The binder covers a surface of its target, a bacterial antibiotic biosynthesis monooxygenase domain protein, formed mainly by one helix and the loop that follows it. The helix presents several small side chains, while the loop offers backbone groups for hydrogen bonding, plus a methionine and a proline for nonpolar packing.

Target sequence: MHNVGDILWPESFRWRVAMTVIISGYLDFENPEDVPKLIASARPHIEGALSEEGCIAYSWTEDHLTRGRIWVYEEWSSSETLSAHLKSHWYTDMAGHLASYSMKPGAVVKKYRVDLEEPVYDEDGNPRGDFFTADG

Starting minibinder, 77 residues: DPVDLAEKQVDKLAEALGEDIEYGLMAVNLLQPFIDSIDSDDDDDRRRLRRLRRRLQRMRRRLQRMRRRQRRRRRRQ

Backbone model:
């Protein structure tokens, strides 16, 4: 099926518009004492994911206010590189590692497709909540 | 004992199955590789693990049906 309005370009002559995908969320575990152990023993899985094509960030960190909670943050250069990760043994190894600890229900893990990325601070150094580089 | 832990986790998920469909699908996706990673020479363990794999697959199918029903009801409203 061909998407109407799309123009196919020779790959050698143009940049493809690749949208970064951010994964953000958390998992909760029954025993907060497991969290430091889980993260420490996940090091090979984390290093493996970081070695994959298109992995910009891959981080699992303890929430010090909500005991037993681990935050995940990932950045992938495109949906294609994320898809490759989700088929890889690095993903399935990490998934099994996480599930080898007693989990609580209620986890929230979402992905976000980035259509605009810009600094928080403008040219004058002021922090901005609005998006300001798209005024072209 | 990893087999005992796997059974306890699957039992907990089954008891609350459908209360949070998205969590349920995620939990099945995490538990499957955990169960697949358990290596045992014991015939009883291997039989228990086969049973857990089949059980997870049934739970996944049920969650998928629940999600389809939820989507249909929302569209009618």
């Amino acid at each position: 099926m061909h998407n109407v309005g799309d123009i196919l370009w020779p790959e050698s002559f143009r940049w493809r518009v690749a949208m970064t995908v951010i994964i953000s969320g958390y998992l909760d575990f029954e025993n907060p004492e497991d969290v430091p152990k889980l993260i420490a023993s996940a090091r090979p899985h984390i290093e493996g994911a970081l070695s994959e094509e298109g992995c910009i960030a891959y981080s699992w960190t303890e929430d010090h206010l909500t005991r037993g909670r681990i935050w995940v943050y990932e950045e992938w250069s495109s949906s294609e590189t994320l898809s490759a990760h989700l088929k890889s043994h690095w993903y399935t190894d990490m998934a099994g590692h996480l599930a080898s600890y007693s989990m609580k229900p209620g986890a929230v893990v979402k992905k976000y497709r980035v259509d605009l990325e810009e600094p928080v601070y403008d040219e004058d150094g002021n922090p901005r909540g609005d998006f300001f580089t798209a005024d072209g | 004992d990893p087999v005992d832990l796997a059974e306890k986790q699957v039992d907990k998920l089954a008891e609350a199955l459908g209360e949070d469909i998205e969590y349920g699908l995620m939990a099945v996706n995490l538990l499957q590789p955990f169960i697949d990673s358990i290596d045992s020479d014991d015939d009883d363990d291997r039989r228990r693990l086969r049973r857990l794999r089949r059980r997870l697959q049934r739970m996944r199918r049920r969650l998928q049906r629940m999600r389809r029903r939820q989507r249909r009801r929302r569209r009618r409203q």

On the binder's first helix, Gln9 and Lys12 hydrogen-bond to the target backbone, and Lys12 forms a salt bridge with target Glu30. On its second, Tyr23 lies along the target loop, while Leu30, Pro33 and Phe34 face the target helix.

All structures and binding effects here are computed, not measured. Each mutant is compared with the parent, the best design so far.

## Mutant 1: F34Y

The predicted affinity with F34Y is improved. Both rings cover target Gly96, Ala99 and Ser100, and binder Met26 now reaches target Val109. The added hydroxyl has no evident partner, so the local contacts leave the gain unexplained. This mutant becomes the parent.

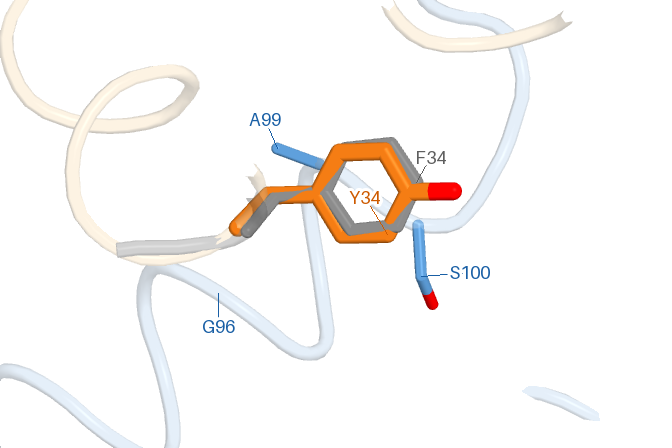
F34Y beside target Gly96, Ala99 and Ser100, with the old side chain gray, the new one orange and target residues blue. Only one of the repeated predictions is pictured each time, with dashes for its possible hydrogen bonds; some don't hold up in repeat predictions, and the text doesn't count them.

## Mutant 2: Y23T

With Y23T, affinity is expected to fall sharply. Tyrosine hydrogen-bonds to the backbone of target Lys104 and spans Lys104 through Ala107, whereas threonine touches only Gly106. It is probably too short to cover this loop.

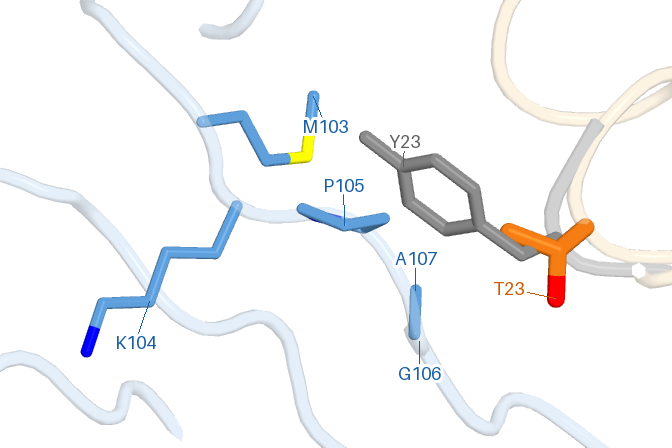
Y23T beside target Met103 through Ala107.

## Mutant 3: L5I, D20N, Y23R, L31Q

Modelled binding with these replacements worsens greatly. No reliable complex emerges, so the new contacts are unknown. Losing the Tyr23 ring may matter, but binder Leu31, which meets target Met103, also turns polar.

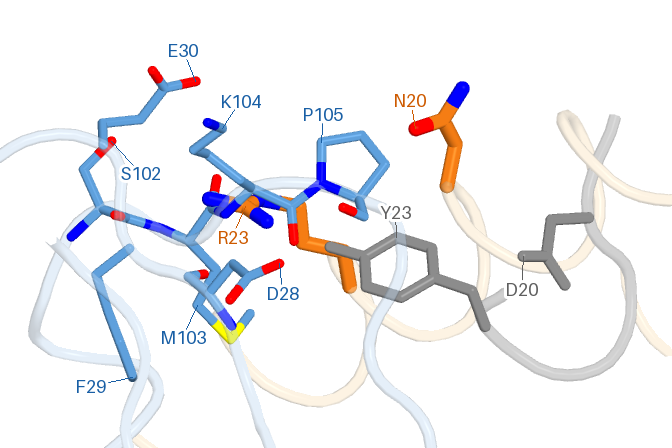
Y23R and D20N, overlaid on the parent's pose, near target Glu30 and Ser102 through Pro105.

## Mutant 4: D20N, Y34S

This pair is predicted to be strongly affinity-reducing, leaving the binder's placement uncertain. Binder Asp20 only grazes target Gly106 in the parent, so the likelier cause is removing the Tyr34 ring from the target helix.

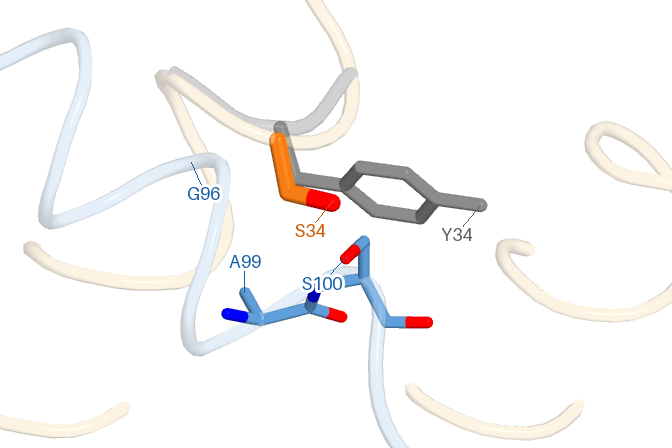
Y34S, overlaid on the parent's pose, beside target Gly96, Ala99 and Ser100.

## Mutant 5: K12Y, N29Y, L30A, L31A

Here the binder ends up binding far worse in the prediction, with no dependable pose. The charge that pairs with target Glu30 disappears, and two leucines touching target Ala95 and Met103 shrink. Either loss could contribute.

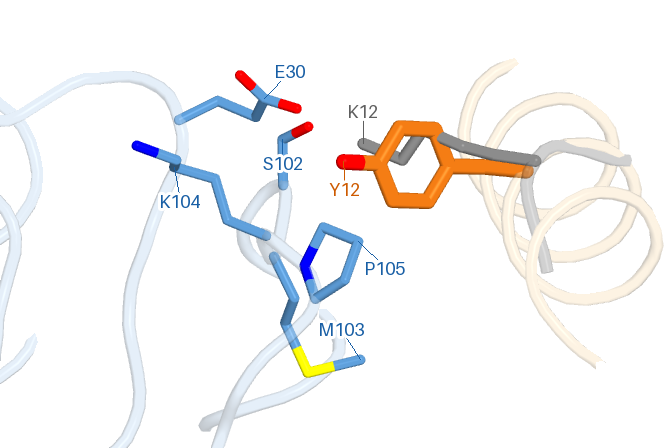
K12Y, overlaid on the parent's pose, near target Glu30 and Met103.

## Mutant 6: Y23F, P33A

Placed in the parent, this pair leaves computed binding about where it was. Binder Phe23 still covers the target loop without the hydrogen bond to Lys104, suggesting that the ring matters more than the hydroxyl. Binder Ala33 keeps target Ala95 but loses Thr92. The parent stays.

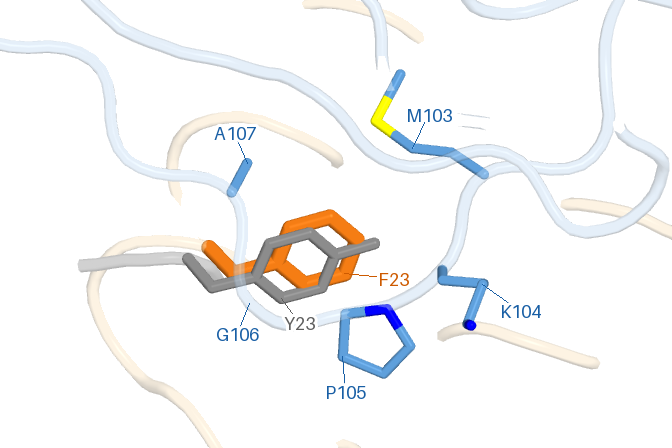
Y23F beside target Met103 through Ala107.

## Mutant 7: A16V, Y23F, L30F, P33A

Predicted affinity for this set is improved. Binder Val16 gains target Pro105, and Phe30 reaches target Ala95, Leu98 and Met103, where the parent's leucine meets only Ala95. Binder Asp20 gains a hydrogen bond to the target backbone at Gly106, while those to Met103 are lost. Comparison with mutant 6 points to the added nonpolar bulk at 16, 30 or both. All four replacements carry forward.

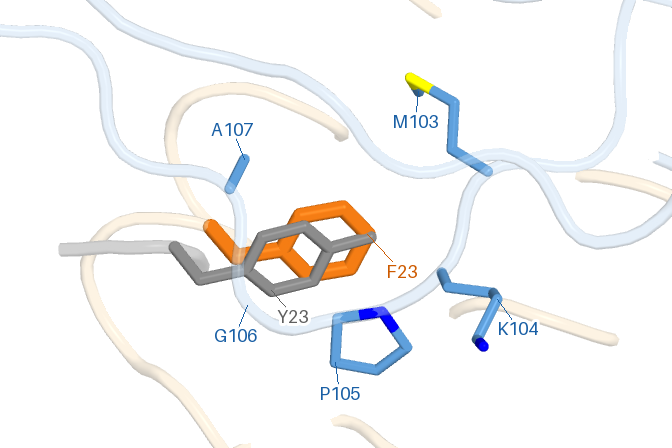
Y23F with target loop residues Met103 through Ala107.

## Mutant 8: A33H

With A33H, affinity is expected to stay about the same. Histidine touches target Thr92 and Ala95 just as alanine does, and a new hydrogen bond from binder Asn29 to target Tyr91 brings no clear benefit. The parent keeps Ala33.

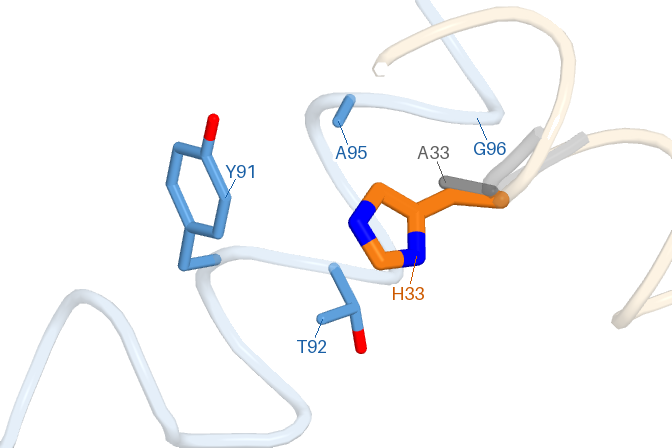
A33H beside target Tyr91, Thr92, Ala95 and Gly96.

## Mutant 9: F30Y, L31V

Modelled binding with this pair worsens. Binder Tyr30 keeps phenylalanine's partners, but its hydroxyl may suit their nonpolar surface poorly. Binder Val31 also hardly reaches target Ala99, against which leucine rests. The two effects cannot be separated.

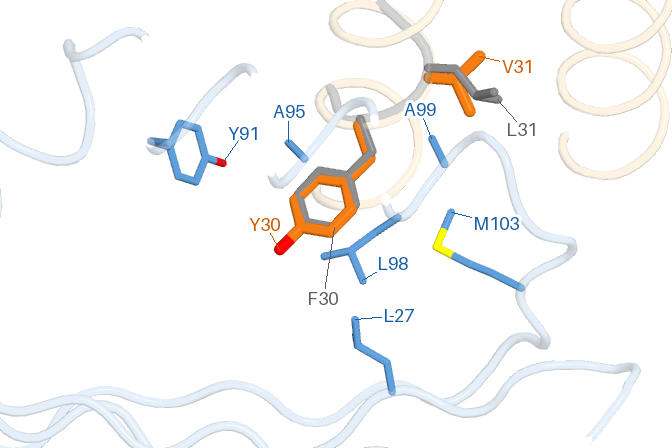
F30Y and L31V near target Ala95, Leu98, Ala99 and Met103.

## Mutant 10: F23H, F30I

These replacements are computed to be strongly affinity-reducing, and no convincing complex forms. Both parent phenylalanines touch target Met103. A more polar ring and a shorter, branched chain presumably cover that region less well.

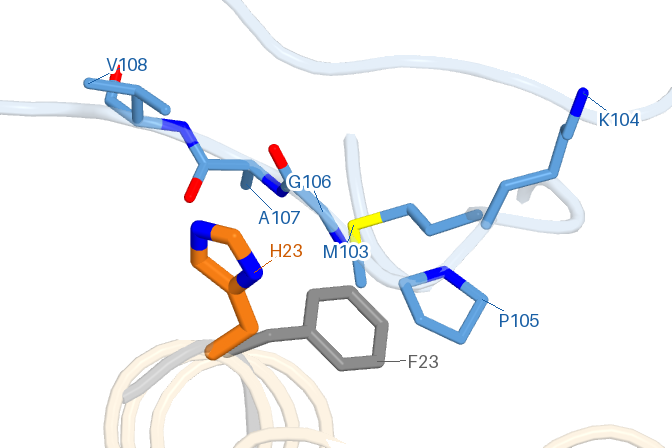
F23H, overlaid on the parent's pose, beside target Met103 through Val108.

## Mutant 11: Q9F

As for Q9F, the binder is predicted to end up binding worse. Glutamine hydrogen-bonds to target Ser102 and the backbone of Ala99 and Tyr101. Phenylalanine lies against the same stretch but cannot make these bonds, a likely reason for the decline. Binder Val16 and Asp20 also lose their loop contacts.

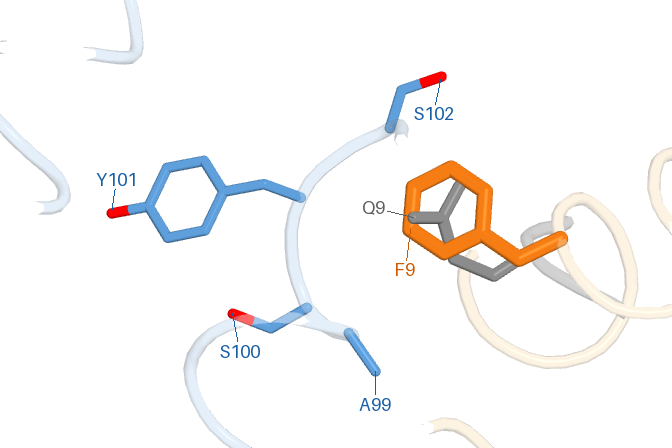
Q9F beside target Ala99 through Ser102.

## Mutant 12: L5K, Q9S, D20E, A33L

In the parent, this set shifts computed binding very unfavorably. Binder Ser9 retains only the hydrogen bond to target Ala99, Leu33 loses target Ala95, and the salt bridge to target Glu30 breaks. New contact between binder Glu20 and target Pro105 apparently cannot compensate.

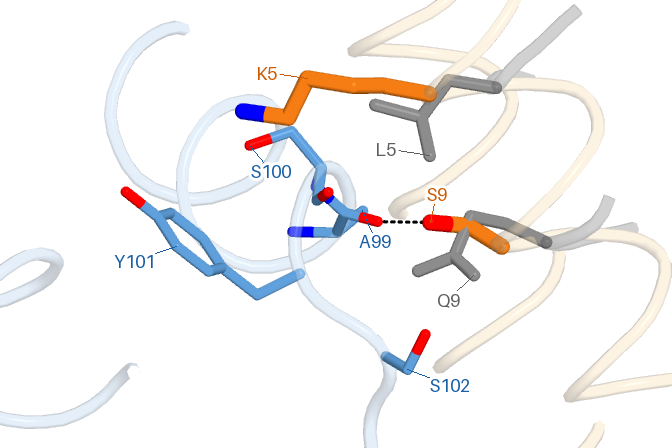
Q9S and L5K beside target Ala99 through Ser102.

## Mutant 13: L5N, N29H

Predicted affinity for this pair is improved. Binder Asn5 exchanges leucine's packing against target Ser100 for a hydrogen bond to its backbone. Binder His29 both rests against and hydrogen-bonds to target Tyr91, where asparagine has no lasting contact. These gains seem to outweigh the backbone bonds lost by binder Gln9. Both replacements carry forward.

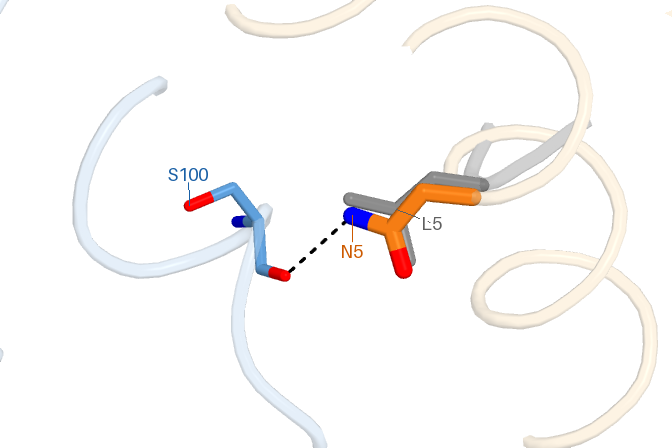
L5N beside target Ser100.

## Mutant 14: N5D, Q9H, F23H, A33G

With these replacements, affinity is expected to drop steeply, and the binder cannot be placed reliably. Aspartate lacks asparagine's hydrogen-bond donor, histidine makes position 23 more polar, and glycine may loosen the binder's helix. No single cause is isolated.

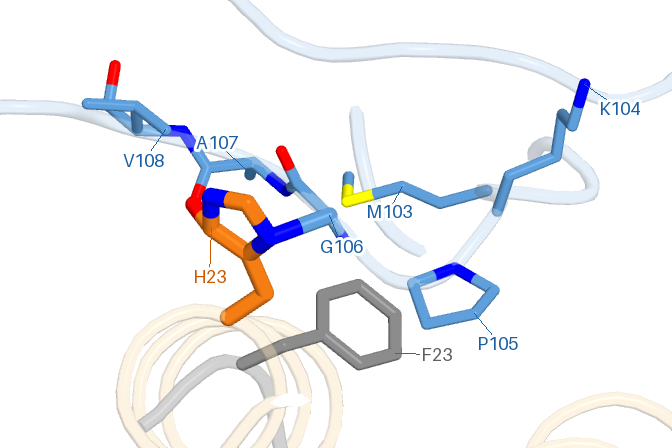
F23H beside target Met103 through Val108.

## Mutant 15: Q9N

Modelled binding with Q9N holds. The shorter amide keeps the hydrogen bond to target Ser102 and adds bonds to the backbone of Ala99 and Ser100. Binder Lys12 trades its salt bridge for a hydrogen bond to target Ser102. These changes may cancel, and the parent keeps Gln9.

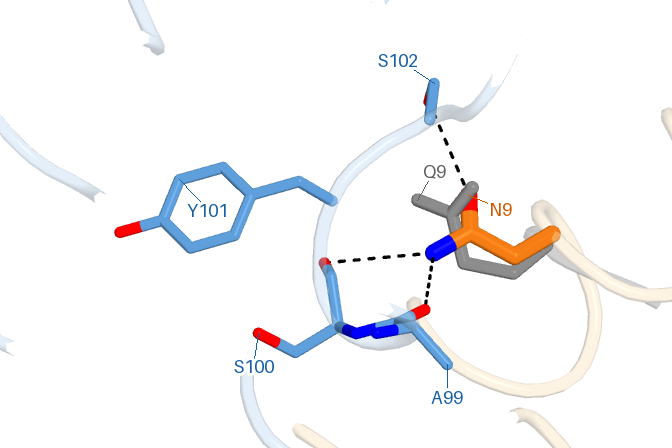
Q9N beside target Ala99 through Ser102.

## Mutant 16: Q9S, F23T, A33V, Y34T

This set is predicted to be severely affinity-reducing, with no trustworthy pose. Rings vanish from over both the target loop and the target helix, probably removing too much packing surface.

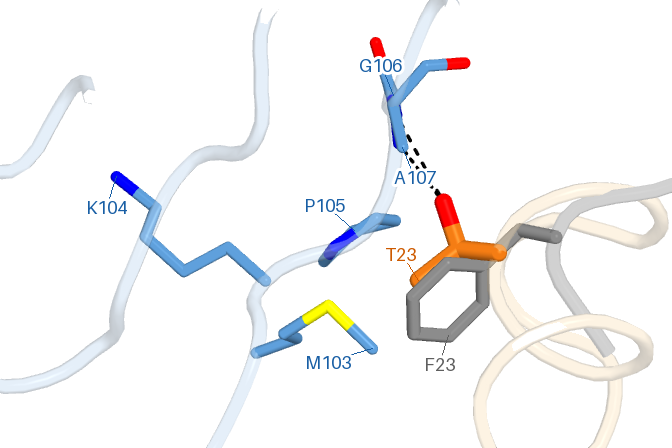
F23T beside target Met103 through Ala107.

## Mutant 17: N5D, K12A, F23V, L31N

This binder ends up with far weaker computed binding and no settled placement. It gives up the lysine paired with target Glu30, the ring on the loop and the leucine on target Ala99, any of which could matter.

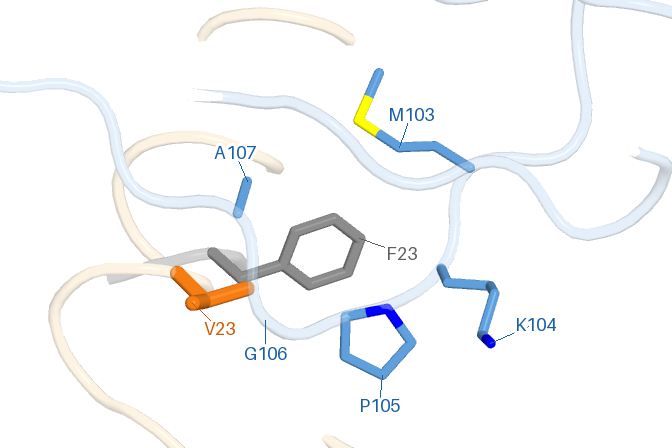
F23V beside target Met103 through Ala107.

## Mutant 18: K12R, D20L, F30Y, Y34H

Introduced into the parent, these replacements shift predicted binding sharply downward. Without a reliable complex, contacts cannot explain why, although leucine cannot reproduce aspartate's side-chain hydrogen bonding, and F30Y recurs from mutant 9.

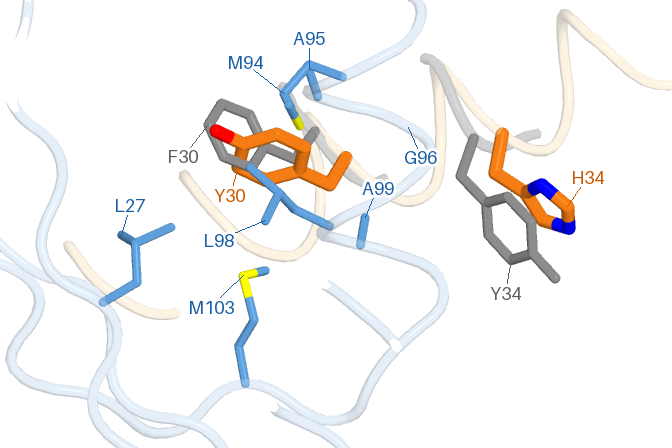
F30Y and Y34H, overlaid on the parent's pose, near target Ala95, Leu98, Ala99 and Met103.

## Mutant 19: L63A

Predicted affinity with L63A is essentially unaltered. The position lies on the binder's third helix, where neither side chain makes lasting contact with the target. The parent stays.

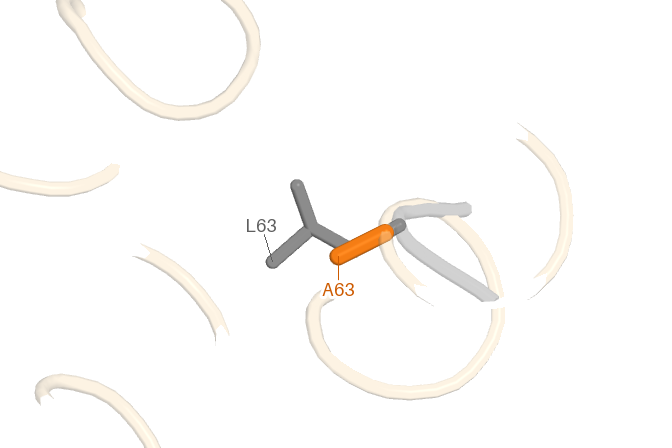
L63A, with no target residue near enough to draw.

## What this target wants

The best design is mutant 13, predicted to bind far better than the starting design, with a confidently modelled interface. It carries L5N, A16V, Y23F, N29H, L30F, P33A and F34Y.

Final sequence: DPVDNAEKQVDKLAEVLGEDIEFGLMAVHFLQAYIDSIDSDDDDDRRRLRRLRRRLQRMRRRLQRMRRRQRRRRRRQ

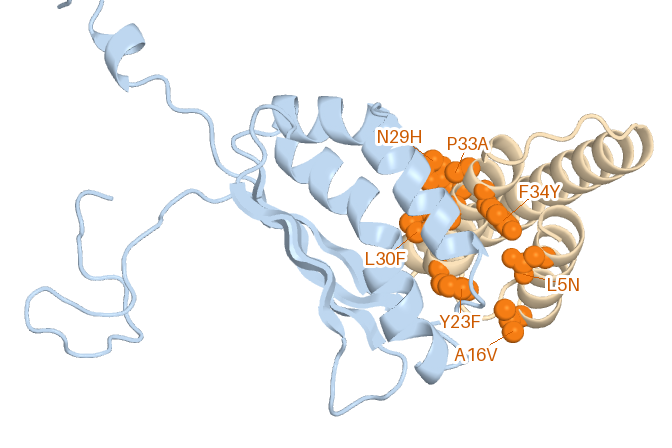
The final complex, with the target pale blue, the binder pale orange and side chains that differ from the start as orange spheres.

The predictions favor three large rings on the binder's second helix: phenylalanine or tyrosine at 23 along the target loop, phenylalanine at 30 against target Ala95, Leu98 and Met103, and tyrosine at 34 over target Gly96, Ala99 and Ser100. Binder Val16, Met26 and Leu31 extend this nonpolar surface, while position 33 tolerates alanine or histidine.

Around that core they favor polar partners: amides at binder positions 5 and 9 for target Ser100 and Ser102, Lys12 for target Glu30, Asp20 for target Gly106, and His29 for target Tyr91.

They disfavor threonine at binder position 23 and phenylalanine at 9, each tested alone. Combined replacements also caution, less directly, against other small or polar side chains at 23, against shrinking 30, 31 or 34, and against adding a hydroxyl to the ring at 30.